Engineer: The target is glutamate 5-kinase from Pseudomonas, possibly a single domain of it: MGMRDDIQSELAEAFDDDLADAVSQVTGSYTGPGVFDPLTETTTAETIVYTGRGVISGFKVERIDGANIKSGDARCVILSNEISAVPDVGHRFSADGTNYTVHSVSPDPAGATYQLHLRRA

The starting design is a 67-residue minibinder: RSEKEVRRLLEEKEKEADAVIEEKRRNGGKVTASMVVDVLEILTDMLKISPGASPYIAKWIRLLAAR

Co-folded model of the target and the binder:
């Protein structure tokens, strides 16, 4: 079993049990690429929705500078193997009844998680 | 980056991770979302400093999860 799988397994087990109180269900969405229908001569695009488990928390007060990190911004860590799409800048994102836009994404070097900086929509 | 500098940077991150575990103990053993994100950010930083740190980072996940 590889390094990524070991970390993901440890996190998934913890998310199921001892860390479950900190875990939220999260939902992301974005507009997919347009598809041209030559019969109708129209281009349509679908909303693609993905879900997963993650932990969401605000930034500590000393980190909030009103520019790069704003009041109301959140941090979110998502298991990469539990989602069907890769989070990216501009995606809509929802957790605990709050709506956000993905401001930035940083995968960890082992590929076990995505670390998101979220901004309120 | 020298091996001595890598070890120093990792030790600093280990102290930061240990501090979160201590925060959990002071919180009656209750973990918060902030603690989880803090630890996972620190562990990601350790992997950026040294990808070979992987076998050791599971330790903090288990400590964070322990009752």

Where do they meet?

Analyst: Every structure and binding effect here is inferred by computation rather than measured. Binder helices 2 and 3 cover a hydrophobic surface that includes target Met3, Ile7, Leu11, Leu19, Val55, Val77 and Pro109. The target's Lys60, Arg63, Arg75 and Glu10 supply charged partners.

Engineer: What does p.Asp38Phe + p.Glu41Asp do in binder helix 2?

Analyst: Predicted binding is reduced. Originally, Asp38 forms salt bridges with target Lys60 and Arg75, and Glu41 with target Arg63 and Arg75. Removing one acid and shortening the other may weaken that network, but the variant cannot be placed reliably.

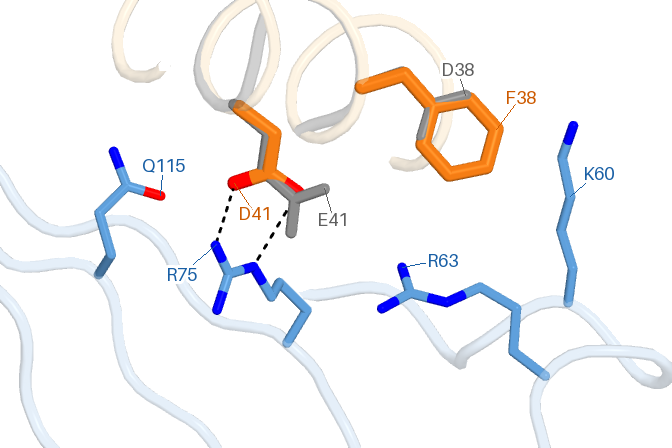
Binder p.Asp38Phe + p.Glu41Asp near target Lys60, Arg63 and Arg75, with old side chains gray, new ones orange and target residues blue. Here and below, any dashes link polar atoms that lie close in one sampled model; the text goes by what most predictions agree on, which may be fewer bonds.

Engineer: And p.Thr44Gln, further along that helix?

Analyst: Predicted binding is essentially unchanged, so the starting design remains the current lead. Threonine hydrogen-bonds to target Gln115, whereas the longer glutamine bonds to target Ser106 and the Pro107 backbone, apparently an even trade.

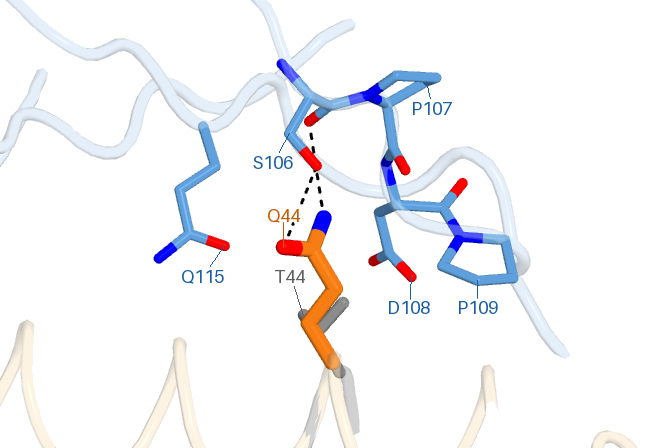
Binder p.Thr44Gln with target Ser106, Pro107 and Gln115.

Engineer: What about p.Ala58Met + p.Leu64Glu in helix 3?

Analyst: That is a predicted loss. Both positions were peripheral. Met58 now lies against target Asp6, Ile7 and Glu10, and Glu64 against target Leu19, while binder Leu40 leaves target Leu11. A charge beside leucine may be costly, though either change could be responsible.

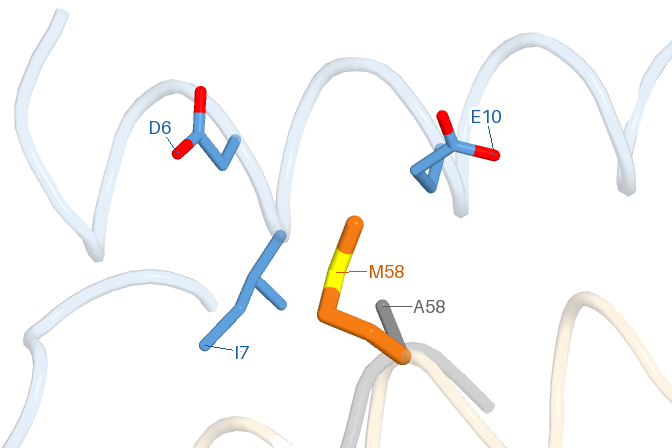
Binder p.Ala58Met beside target Asp6, Ile7 and Glu10.

Engineer: How does p.Ser34Asn + p.Ser54Ala fare, spanning helices 2 and 3?

Analyst: It is predicted to be tolerated, without displacing the current lead. Asn34 keeps serine's hydrogen bond to target Lys60 and also bonds to target Ser57, while Ala54 touches target Met3 as serine did.

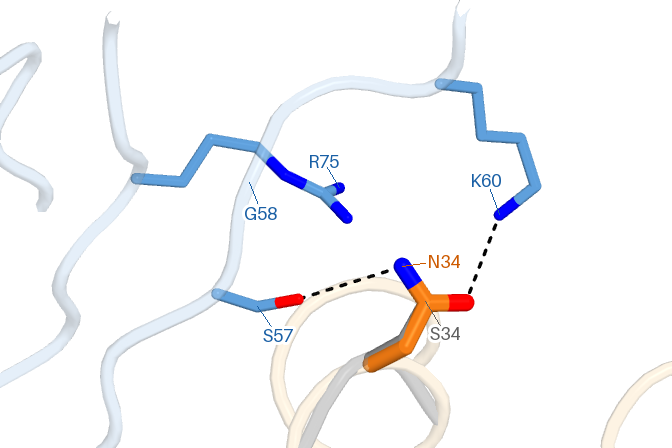
Binder p.Ser34Asn with target Ser57 and Lys60.

Engineer: What happens with p.Ile57Trp in helix 3?

Analyst: Predicted binding is greatly improved, and this becomes the current lead. Tryptophan retains isoleucine's contact with target Ile7 and extends to target Thr113. Its broad ring probably fills space left open before, outweighing binder Val37's lost contact with target Val77.

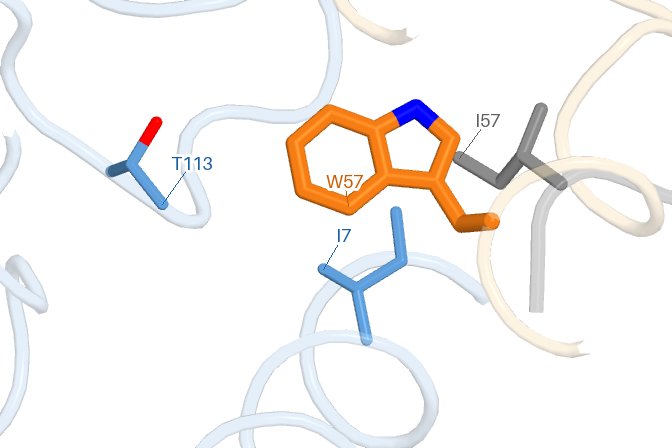
Binder p.Ile57Trp with target Ile7 and Thr113.

Engineer: On that background, what of p.Val36Lys in helix 2?

Analyst: A large predicted loss follows. Valine sits against target Leu19 and Val55. Lysine gives up Val55 while reaching target Asp21 and the Asp18 backbone, and binder Val31 and Leu40 lose hydrophobic contacts. Its new salt bridge seems poor compensation.

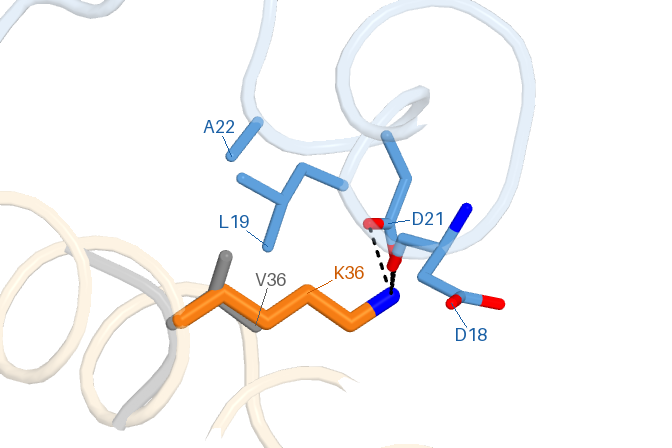
Binder p.Val36Lys near target Asp18, Leu19 and Asp21, with the old binder overlaid on the new pose.

Engineer: And p.Leu40Phe + p.Leu47Val, in the same helix?

Analyst: The pair is predicted to be severely damaging. Phe40 keeps target Leu11 and Val77 and adds Thr113, but loses the backbone hydrogen bond to target Gln115. Val47 still meets target Pro109, yet binder Thr44 and Lys48 lose packing. The altered sizes may seat the helix less snugly.

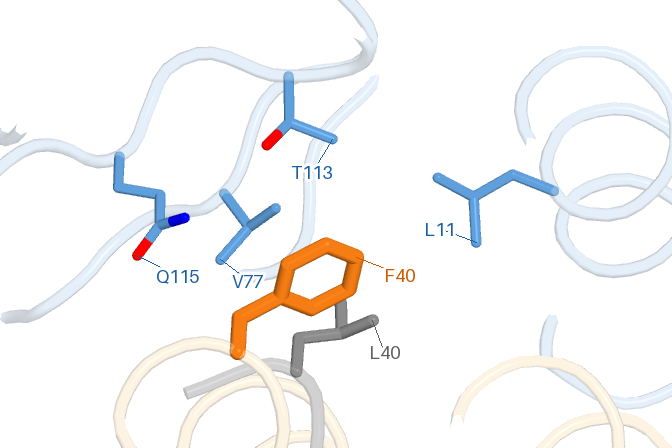
Binder p.Leu40Phe among target Leu11, Val77, Thr113 and Gln115.

Engineer: What does p.Glu41Arg + p.Leu47Lys give?

Analyst: Predicted binding is sharply reduced, with no dependable pose. Plausibly, arginine repels Glu41's former partners, target Arg63 and Arg75, while lysine puts a charge where leucine covered target Pro109.

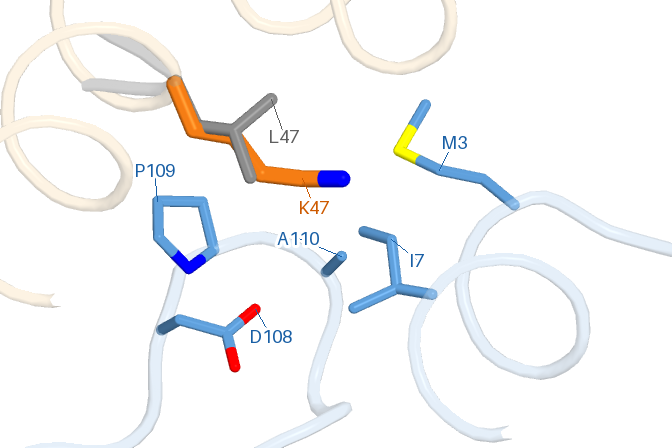
Binder p.Leu47Lys, overlaid on the earlier design's pose, near target Asp108 and Pro109.

Engineer: How about p.Ser34Glu + p.Ser54Leu?

Analyst: It brings a predicted loss. Ser34 only grazes the target in the current lead, whereas Glu34 forms a salt bridge with target Lys60. Leu54 keeps target Met3 and adds Ile7. However, binder Trp57 loses target Thr113, perhaps because leucine crowds it.

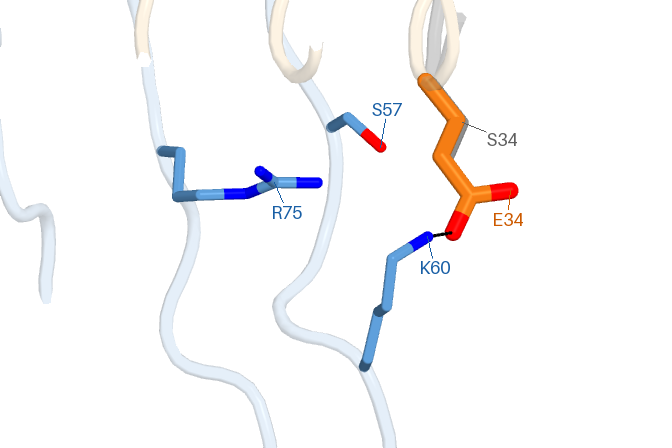
Binder p.Ser34Glu beside target Ser57, Lys60 and Arg75.

Engineer: And p.Ser34Leu + p.Glu41Asp?

Analyst: Predicted binding is much reduced. Leu34 settles against target Ser57 and Lys60, but Asp41 holds only target Arg75, losing Arg63. Glutamate's extra reach probably matters, although this pair does not isolate it.

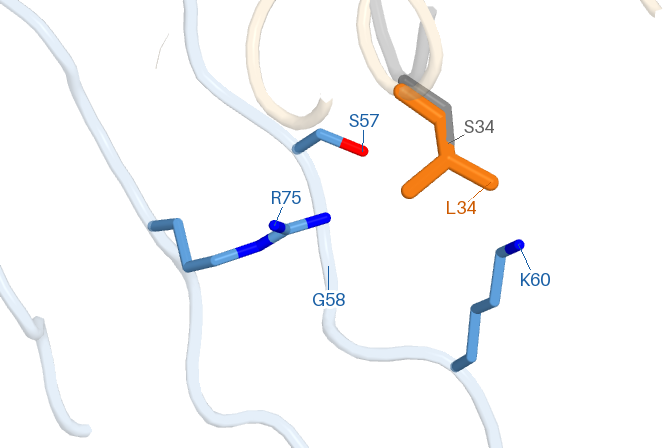
Binder p.Ser34Leu with target Ser57, Lys60 and Arg75.

Engineer: What comes of p.Ser54Ala + p.Ala58Gly in helix 3?

Analyst: There is a predicted gain, and both changes join the current lead. Position 54 still contacts target Met3, and position 58 still just brushes target Glu10, so the contacts do not explain it.

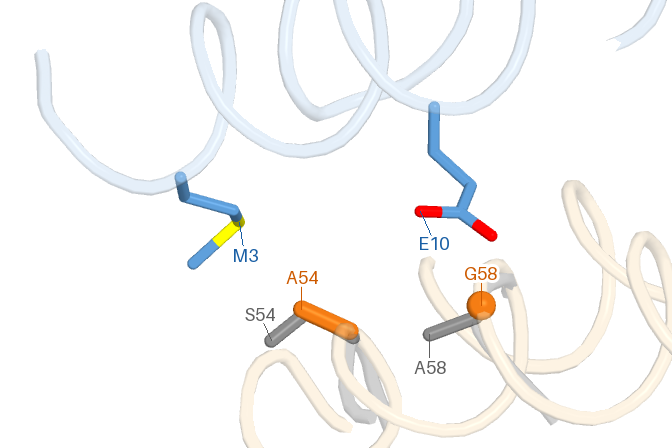
Binder p.Ser54Ala + p.Ala58Gly with target Met3 and Glu10.

Engineer: What about p.Asp38Gln + p.Arg62Lys, in helices 2 and 3?

Analyst: Together they are predicted to be damaging. Gln38 hydrogen-bonds to target Lys60 in place of salt bridges to Lys60 and Arg75. Lys62 touches target Glu10 without arginine's salt bridge. Weaker charge pairing at either site could account for it.

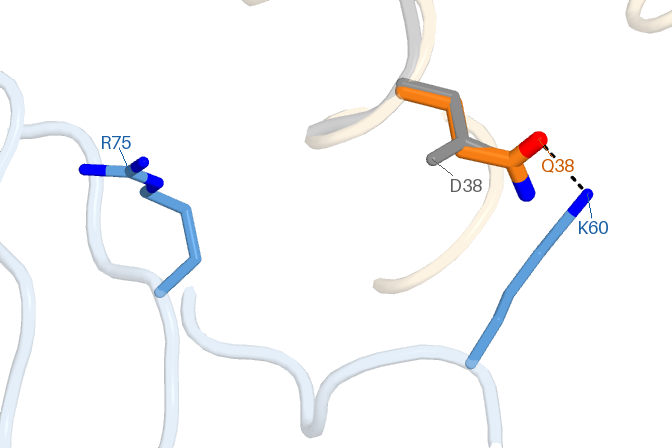
Binder p.Asp38Gln beside target Lys60 and Arg75.

Engineer: How does p.Val36Tyr + p.Glu41Arg compare?

Analyst: The predicted loss is large, and the pose is uncertain. Tyrosine may be too bulky for valine's place against target Val55, and arginine again replaces an acid that faced target Arg63 and Arg75.

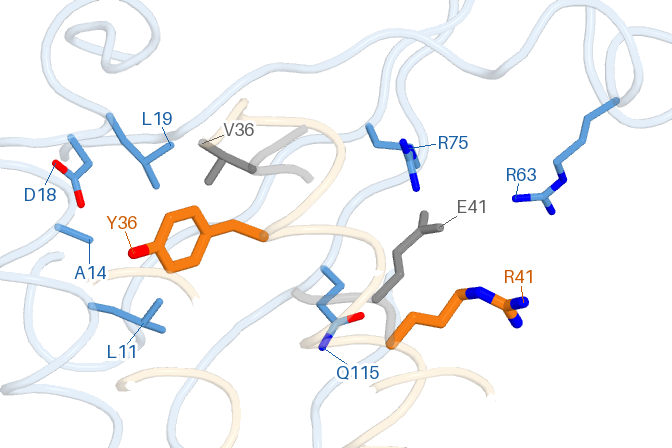
Binder p.Val36Tyr + p.Glu41Arg with target Leu19, Arg63 and Arg75.

Engineer: And p.Val37Pro in helix 2?

Analyst: Predicted binding is greatly reduced. Valine rests on target Val55 and Arg75, and proline exchanges Val55 for Val77. The binder shifts, with its Val36, Leu40 and Thr44 losing contacts. Proline lacks a backbone amide hydrogen and may distort the helix.

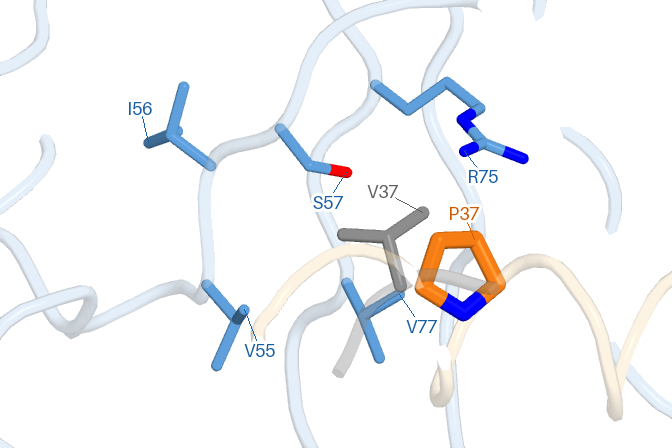
Binder p.Val37Pro near target Val55, Arg75 and Val77.

Engineer: What does p.Asp18Glu + p.Pro51Leu do, in binder helices 1 and 3?

Analyst: It is predicted to be advantageous and becomes the current lead. Neither acid at binder position 18 contacts the target consistently. Pro51 hardly reached target Met3, whereas Leu51 nestles against target Met3 and Pro109. Binder Arg62 also gains packing against target Glu10. Added hydrophobic coverage is a plausible cause, though neither change appears alone.

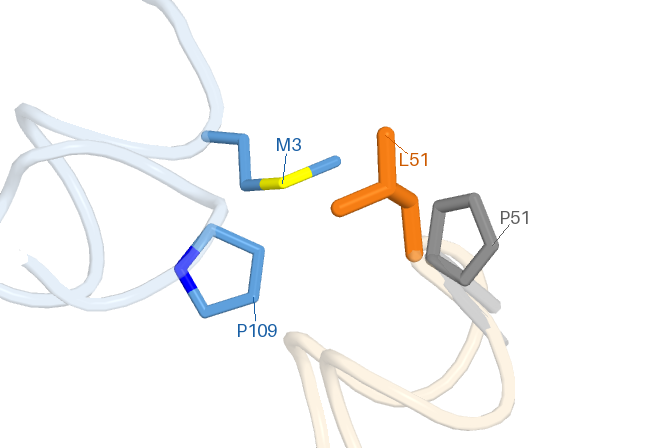
Binder p.Pro51Leu with target Met3 and Pro109.

Engineer: And p.Val36Arg?

Analyst: That is a heavy predicted loss. Arginine keeps target Leu19, touches Ala22 and pairs with Asp21, but abandons Val55. As with lysine, binder Val31 loses target Leu19 and binder Leu40 loses target Leu11. New polar contacts elsewhere apparently cannot replace that packing.

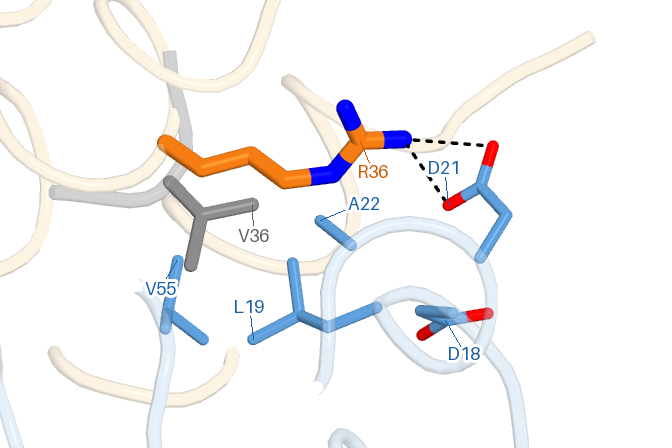
Binder p.Val36Arg among target Leu19, Asp21, Ala22 and Val55.

Engineer: Which design is best overall?

Analyst: The one carrying p.Asp18Glu + p.Pro51Leu + p.Ser54Ala + p.Ile57Trp + p.Ala58Gly. Its predicted binding is greatly improved over the start, and its interface is modelled with confidence.

Its sequence is: RSEKEVRRLLEEKEKEAEAVIEEKRRNGGKVTASMVVDVLEILTDMLKISLGAAPYWGKWIRLLAAR

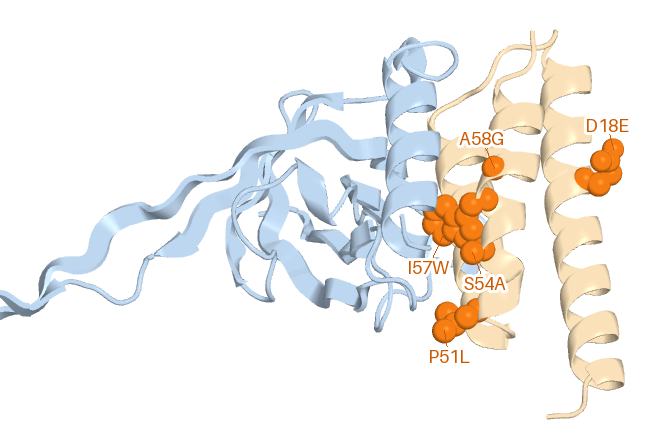
The final complex, with the target pale blue, the binder pale orange and side chains that differ from the start as orange spheres.

Engineer: So what does this target want from a binder?

Analyst: On helix 2, the predictions favor aliphatic side chains: Val36 and Val37 over target Val55, Leu40 against target Leu11 and Val77, and Leu47 on target Pro109. They also favor the acids Asp38 and Glu41 facing target Lys60, Arg63 and Arg75. Binder position 44 accepts threonine or glutamine.

On helix 3, the clearest preference is for a large aromatic, Trp57, spanning target Ile7 and Thr113. Leu51, small residues at 54 and 58, and Arg62 opposite target Glu10 are supported only by paired changes. Binder Ile61 and Ala65, with Val31 in the loop, complete the packing but are never varied.

The predictions argue against long basic residues at binder position 36 and proline at 37. With less certainty, they also disfavor removing the acid at 38, shortening or reversing the one at 41, and resizing the leucines at 40 and 47. An added salt bridge brings no predicted gain in the variants where hydrophobic packing is lost along with it.